# An antibody Fv against adenosylmethionine-8-amino-7-oxononanoate aminotransferase

## The starting interface

The starting design is an antibody Fv modelled against part of this biotin-synthesis enzyme from an Opitutae bacterium.

Target: MLASGQVAERASLLGHEMEAAFTGHAHVRTFRQLGLTGSVEFKPASVDCWPTDTRAGYRVALAARRHGLVIRPLGDSILFVPPISIQADEVKHLVRAVRLAMDDTLSSLPTATR

Starting design: VH: EVQLVESGGGLVQPGGSLRLSCAASGFSLSNYRMSWVRQAPGKGLEWVSVIANKGTTSYADSVKGRFTISRHNSKNTLYLQMNSLRAEDTAVYYCARLDFSLDVWGQGTTVTVSS VL: DIVMTQSPSFLSASVGDRVTITCRASQGIYKYVAWYQQKPGKAPKLLIYAASRLQSGVPSRFSGSGSGTEFTLTISSLQPEDFATYYCQQGWLDEQLTFGQGTKLEIK

Numbering is sequential along each chain; binder residues carry VH or VL, and unprefixed residues belong to the target. All structures and changes in binding are computational predictions, untested by measurement.

The Fv sits mainly on the target helix spanning D89 to D104. VL Y30, Y32 and W92 surround H93, VH F100 lies against R96, R99 and L100, and salt bridges join VH D99 to R99, VL D94 to R96 and VL R53 to D104. On a second helix, VH R33 and K54 meet A20 and E19. Each round mutates the template, the best design so far.

## The heavy-chain edge and the main helix

After VH N53G and VL Y30F in round 1, the binder is predicted to hold the target more loosely than the starting template does. VL F30 keeps the contact with H93 and adds D89, while VH G53 gives up the asparagine's faint contacts with A20 and T23. Either the missing hydroxyl or a more flexible CDR-H2 could be responsible.

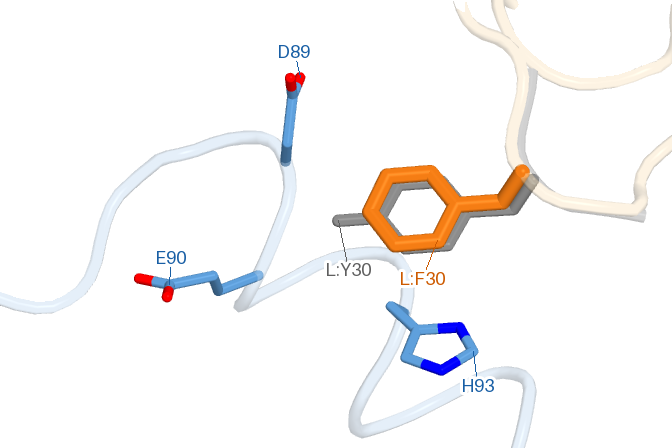
VL Y30F beside D89, E90 and H93, with the old side chain gray, the new one orange and target residues blue. These views use one predicted model apiece and draw its polar contacts as dashes; the description keeps to bonds found in a majority of the models.

Round 2, VH N31L with VH D99L, is a large predicted regression from the template. The variant cannot be placed reliably, so its contacts are unknown. VH N31 only grazes the T23–G24 loop in the template, whereas leucine at VH 99 cannot supply the charge that pairs with R99.

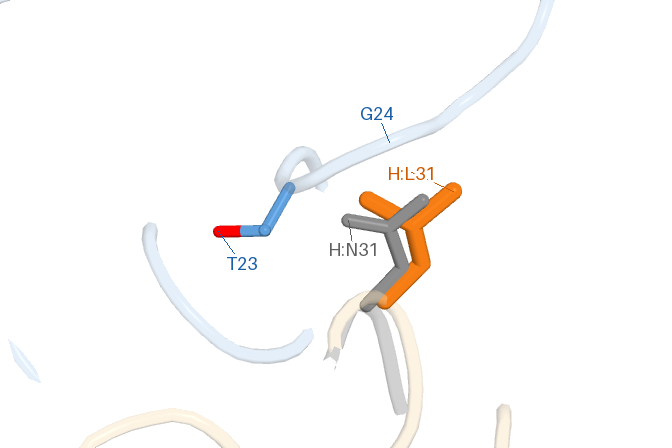
VH N31L near T23 and G24, with the variant laid onto the template's pose.

In round 3, VH N31L and VL R53L together seem strongly unfavorable to modelled binding. VH L31 settles against G24, but VL L53 only skims the target. The arginine it replaces lies along L100, hydrogen-bonds to its backbone and pairs with D104, and losing this combination is the likelier cost.

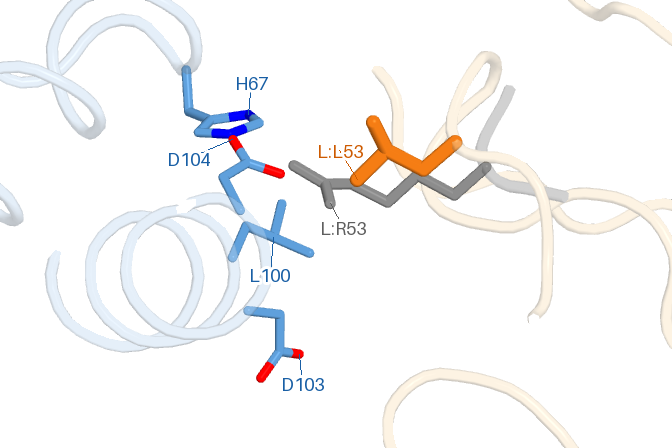
VL R53L with H67, L100, D103 and D104.

Carrying VL Y32W and VL R53K, the round 4 binder is severely impaired in predicted binding. No dependable pose emerges. Tryptophan may be too bulky for the tyrosine's place against H93 and R96, and lysine keeps arginine's charge without its broad hydrogen-bonding head.

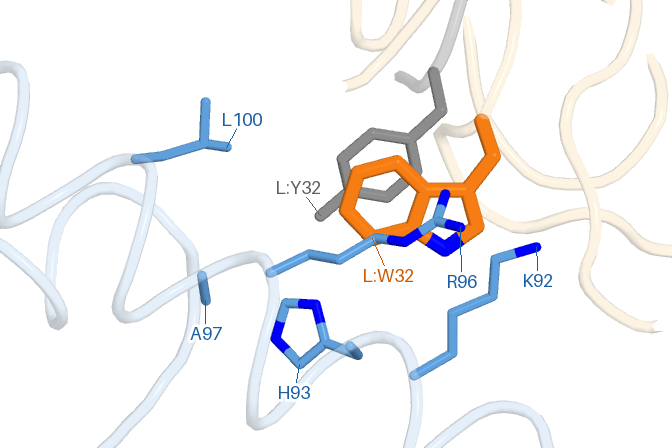
VL Y32W among K92, H93, R96, A97 and L100.

With VL Y30F and VL Y32D in round 5, the expected grip is weaker than the template's. VL F30 still touches H93. VL D32 forms a salt bridge with R96 but loses the tyrosine's ring contacts and hydrogen bond to H93, suggesting that a charge pair is a poor substitute here.

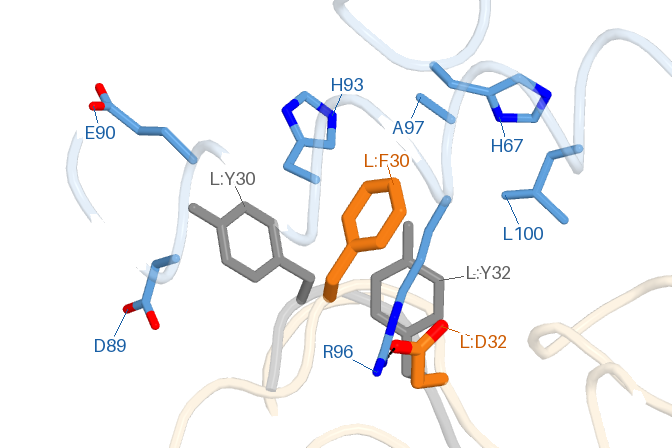
VL Y32D and Y30F with target residues including H93 and R96.

## CDR-H3 and the neighboring light-chain loops

Round 6, VH L29F with VH F100L, brings essentially no predicted change from the template. VH 29 has no lasting target contact in either form. The smaller VH L100 retains only R99 among the phenylalanine's partners, so an aromatic ring appears dispensable here.

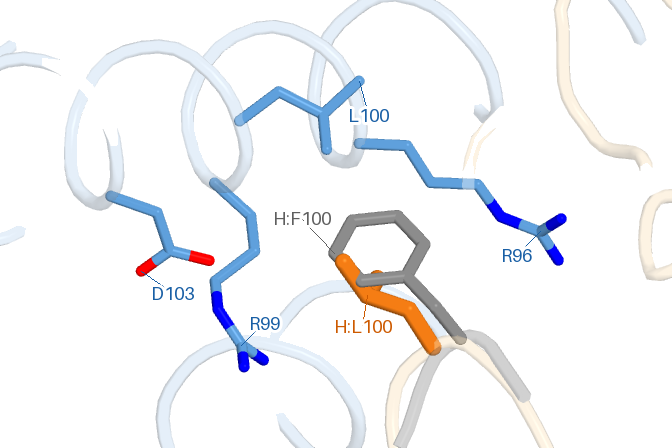
VH F100L facing R96, R99, L100 and D103.

In round 7, VH F100L combined with VL L93D appears favorable to predicted binding, and the variant becomes the template. VH L100 now rests against R99 and the target's L100. VL D93, like the leucine before it, only brushes K92, although its negative charge may suit that basic neighborhood. Round 6 hints that the aspartate matters more, but neither mutation is tested alone.

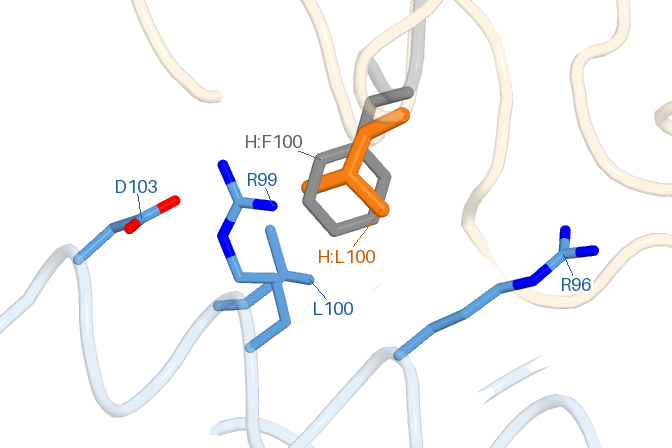
VH F100L beside R96, R99, L100 and D103.

Carrying VH L100F and VL K31M in round 8, the binder is about unchanged in computed binding, and the template stays. The restored phenylalanine regains R96, while VL M31 exchanges the lysine's hydrogen bond to H67 for close contact with H67 and H93. Both positions seem tolerant, unless opposing effects cancel.

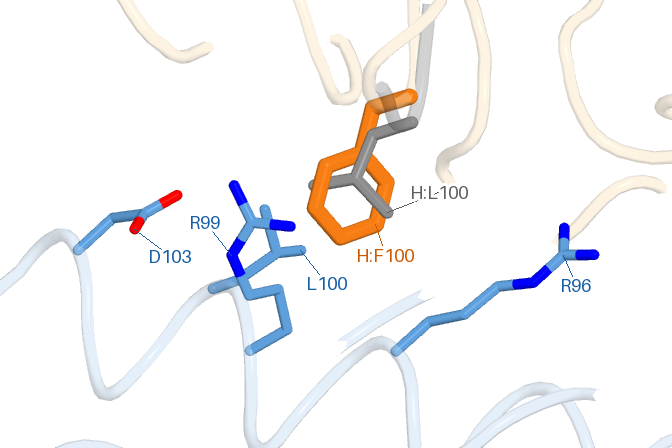
VH L100F with R96, R99, L100 and D103.

After VL Y30D and VL R53T in round 9, the modelled hold is far looser than the template's. VL D30 hardly reaches H93, and VL Y32 also loses its close fit there. The short VL T53 abandons both L100 and D104, so the light chain loses contacts toward both ends of the helix.

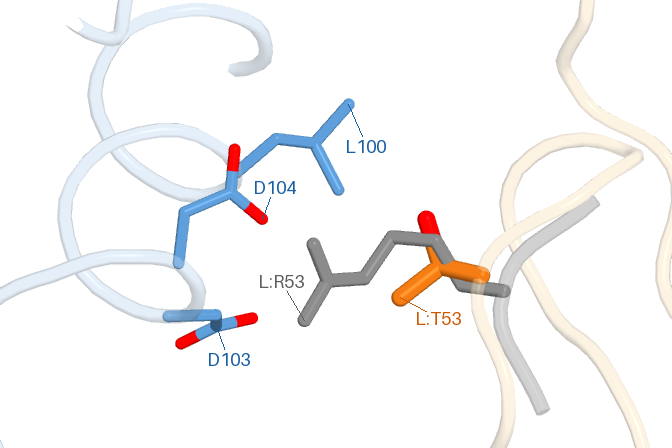
VL R53T near L100, D103 and D104.

## CDR-H2 and the charged contacts

Round 10, VH N53T with VL K31I, is a predicted improvement and supplies the new template. Where the asparagine makes only glancing contacts, VH T53 hydrogen-bonds to E19 and fits against T23. VL I31 loses the hydrogen bond to H67 and lies loosely by H67 and L100. The threonine's hydroxyl offers the more visible explanation, though the isoleucine may contribute.

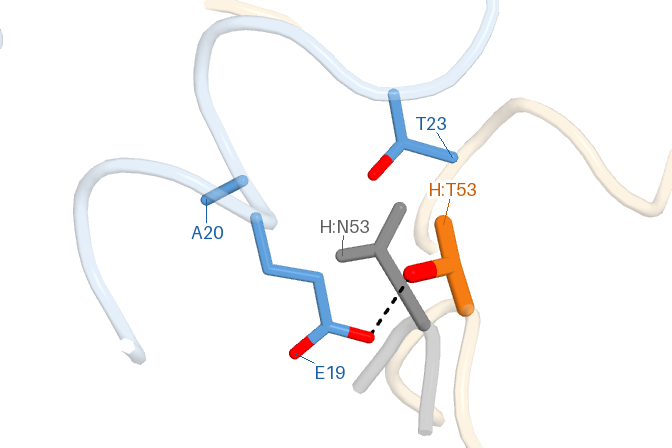
VH N53T beside E19, A20 and T23.

In round 11, VH D99S and VL D93E together look unfavorable to computed binding. The longer VL E93 reaches K92 and forms a salt bridge, while VH S99 loses the one with R99. The two bridges are apparently not interchangeable.

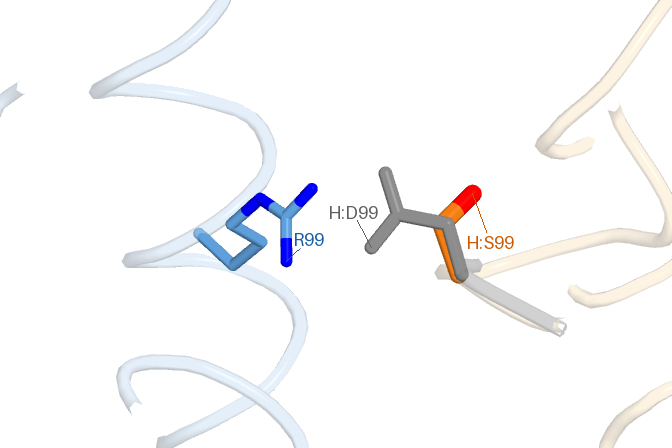
VH D99S opposite R99.

Carrying VH D99Y and VL Y30D, the round 12 binder is greatly impaired in predicted binding. VH Y99 lies against H25 and R99 without pairing charges, and VH Y32 gains a hydrogen bond to the G24 backbone. VL D30 hydrogen-bonds to H93, but VL Y32 loses its hold on that histidine. The new contacts seem unable to replace the salt bridge and the aromatic cover of H93.

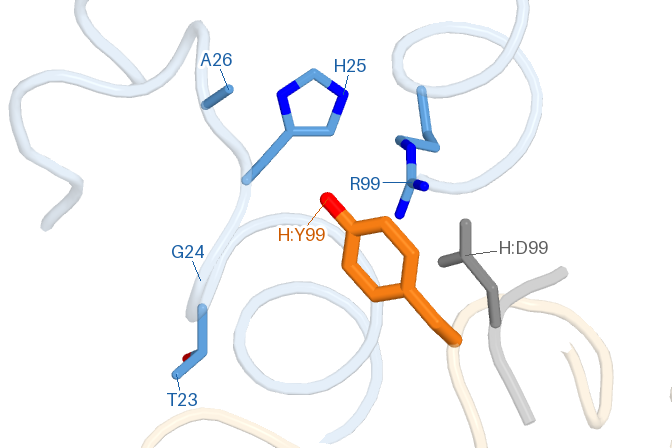
VH D99Y with T23, G24, H25, A26 and R99.

After VL R53K and VL W92Y in round 13, the binder is expected to hold much less tightly than the template. VL K53 preserves the D104 salt bridge but loses the arginine's contacts with H67 and L100. VL Y92 keeps the backbone hydrogen bonds to K92 and R96 and adds a bond to D89, yet neither it nor VL Y32 now fits against H93. Keeping the charge and aromatic character appears insufficient.

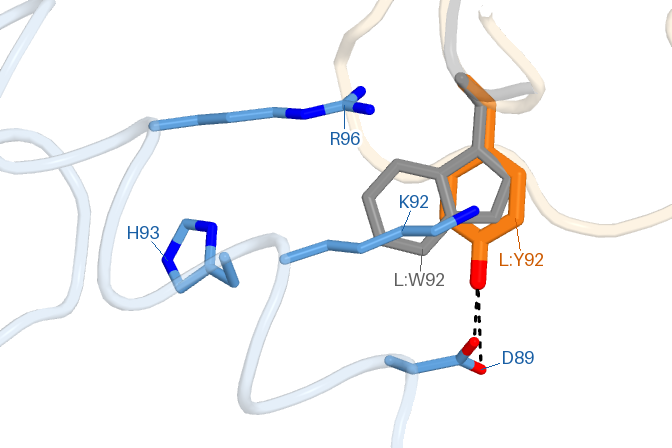
VL W92Y with D89, K92, H93 and R96.

Round 14, VH R33H with VL R53I, is a steep predicted regression, with no trustworthy pose. Histidine shortens the side chain that meets A20. Isoleucine removes a positive charge near R66, but it can neither pair with D104 nor hydrogen-bond to H67 as the arginine does.

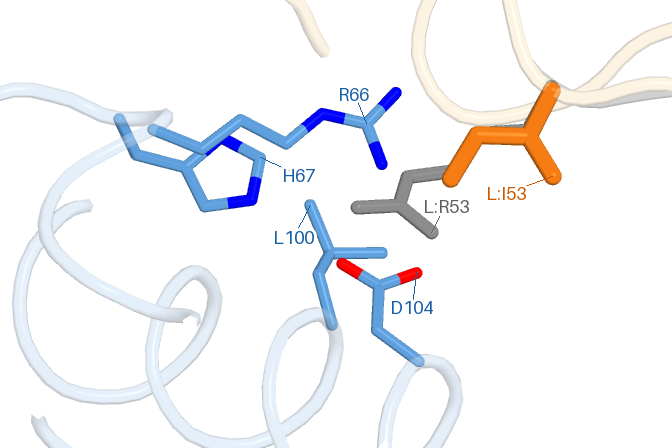
VL R53I near R66, H67, L100 and D104, with the variant laid onto the template's pose.

## CDR-L1 and CDR-L3

In round 15, VL V33P and VL G91S together seem favorable to modelled binding, and both enter the template. VL 33 stays clear of the target, and VL S91 keeps the glycine's backbone hydrogen bond to R96. The changes lie elsewhere: VH L100 and VL W92 close against R96, VL Y32 hydrogen-bonds to the A97 backbone, and VL D94 loses its R96 salt bridge. Both new residues restrict backbone freedom and may reshape the loops for a closer fit.

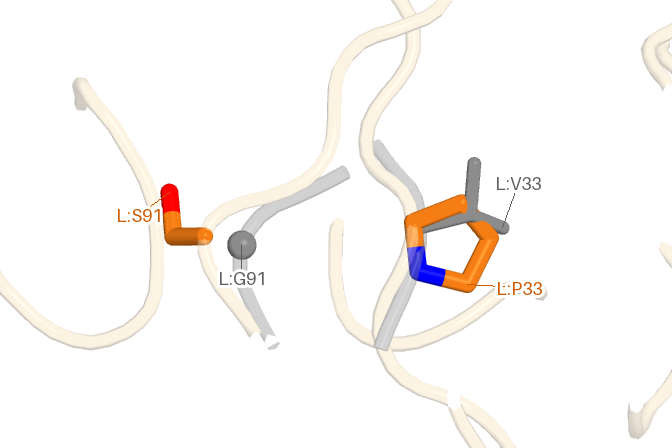
VL G91S and V33P, with no target residue close enough to be drawn.

Carrying VL Y49I and VL W92D in round 16, the binder falls far below the template in predicted binding and has no reliable placement. The framework residue VL Y49 only fringes L100 and D103. VL W92 spans D89, K92, H93 and R96, a surface that a small aspartate is unlikely to cover.

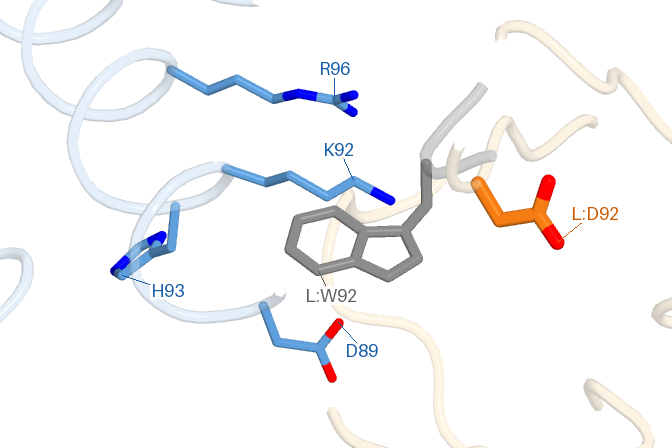
VL W92D by D89, K92, H93 and R96, with the variant laid onto the template's pose.

After VL Y30L and VL Y32T in round 17, the computed hold is much weaker than the template's, and the pose is again uncertain. Both rings flanking H93 are gone. Threonine is probably too short to reproduce the reach of VL Y32 across H93, R96, A97 and L100.

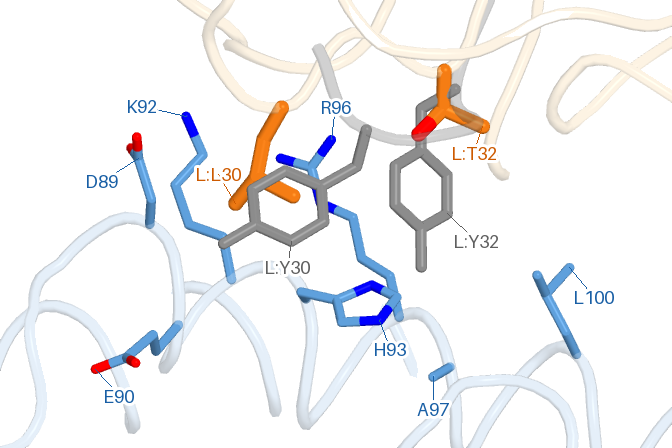
VL Y30L and Y32T near target residues including H93 and R96, with the variant laid onto the template's pose.

Round 18, VH T53E with VL Y30W, is a large predicted regression. VH E53 loses the hydrogen bond to E19 and brings a like charge near it. VL W30 adds E90 to its contacts, but VL W92 slips off H93 and VH L100 off the target's L100. Charge repulsion and a crowding ring are both plausible causes.

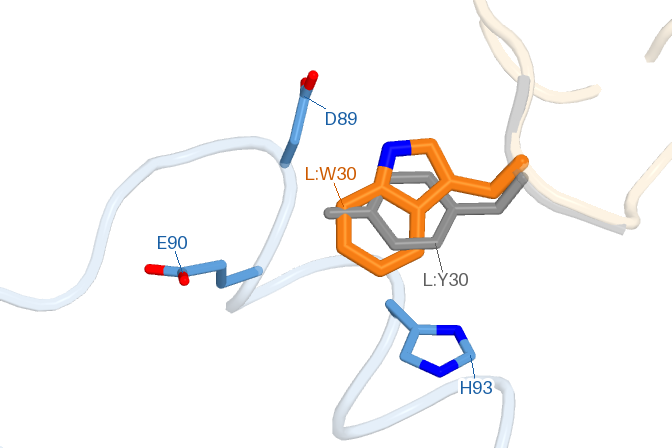
VL Y30W beside D89, E90 and H93.

## The resulting interface

The best design is the round 15 template, carrying VH N53T and F100L with VL K31I, V33P, G91S and L93D. It is predicted to bind far better than the starting design, with a confidently modelled interface.

Final design: VH: EVQLVESGGGLVQPGGSLRLSCAASGFSLSNYRMSWVRQAPGKGLEWVSVIATKGTTSYADSVKGRFTISRHNSKNTLYLQMNSLRAEDTAVYYCARLDLSLDVWGQGTTVTVSS VL: DIVMTQSPSFLSASVGDRVTITCRASQGIYIYPAWYQQKPGKAPKLLIYAASRLQSGVPSRFSGSGSGTEFTLTISSLQPEDFATYYCQQSWDDEQLTFGQGTKLEIK

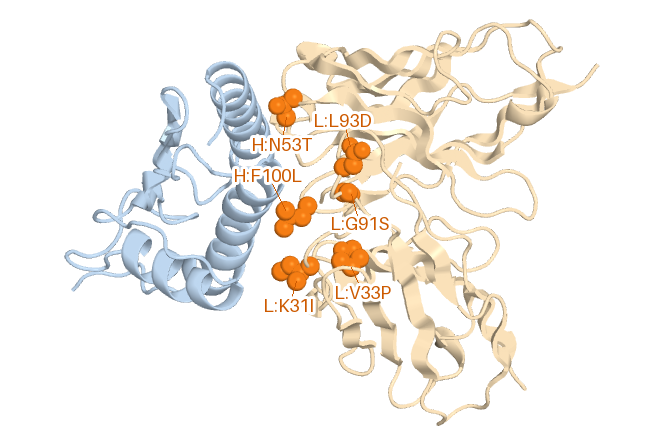
The final complex, with the target pale blue, the binder pale orange and side chains differing from the start as orange spheres.

Because mutations are always tested in pairs, individual preferences remain inferences. The predictions favor tyrosines at VL 30 and 32 and tryptophan at VL 92 around H93, with backbone hydrogen bonds from VL 91 and 92 to R96. They favor arginine at VL 53, reaching H67, L100 and D104, and aspartate at VH 99 opposite R99. VH 100 accepts leucine or phenylalanine, and VL 31 tolerates nonpolar side chains. Threonine at VH 53 appears to suit E19, as does aspartate at VL 93 near K92, while proline at VL 33 and serine at VL 91 may help indirectly.

The predictions argue against resizing the aromatics around H93 or trading them for acids, replacing VL R53 even with lysine, neutralizing VH D99, and placing an acid at VH 53 beside E19.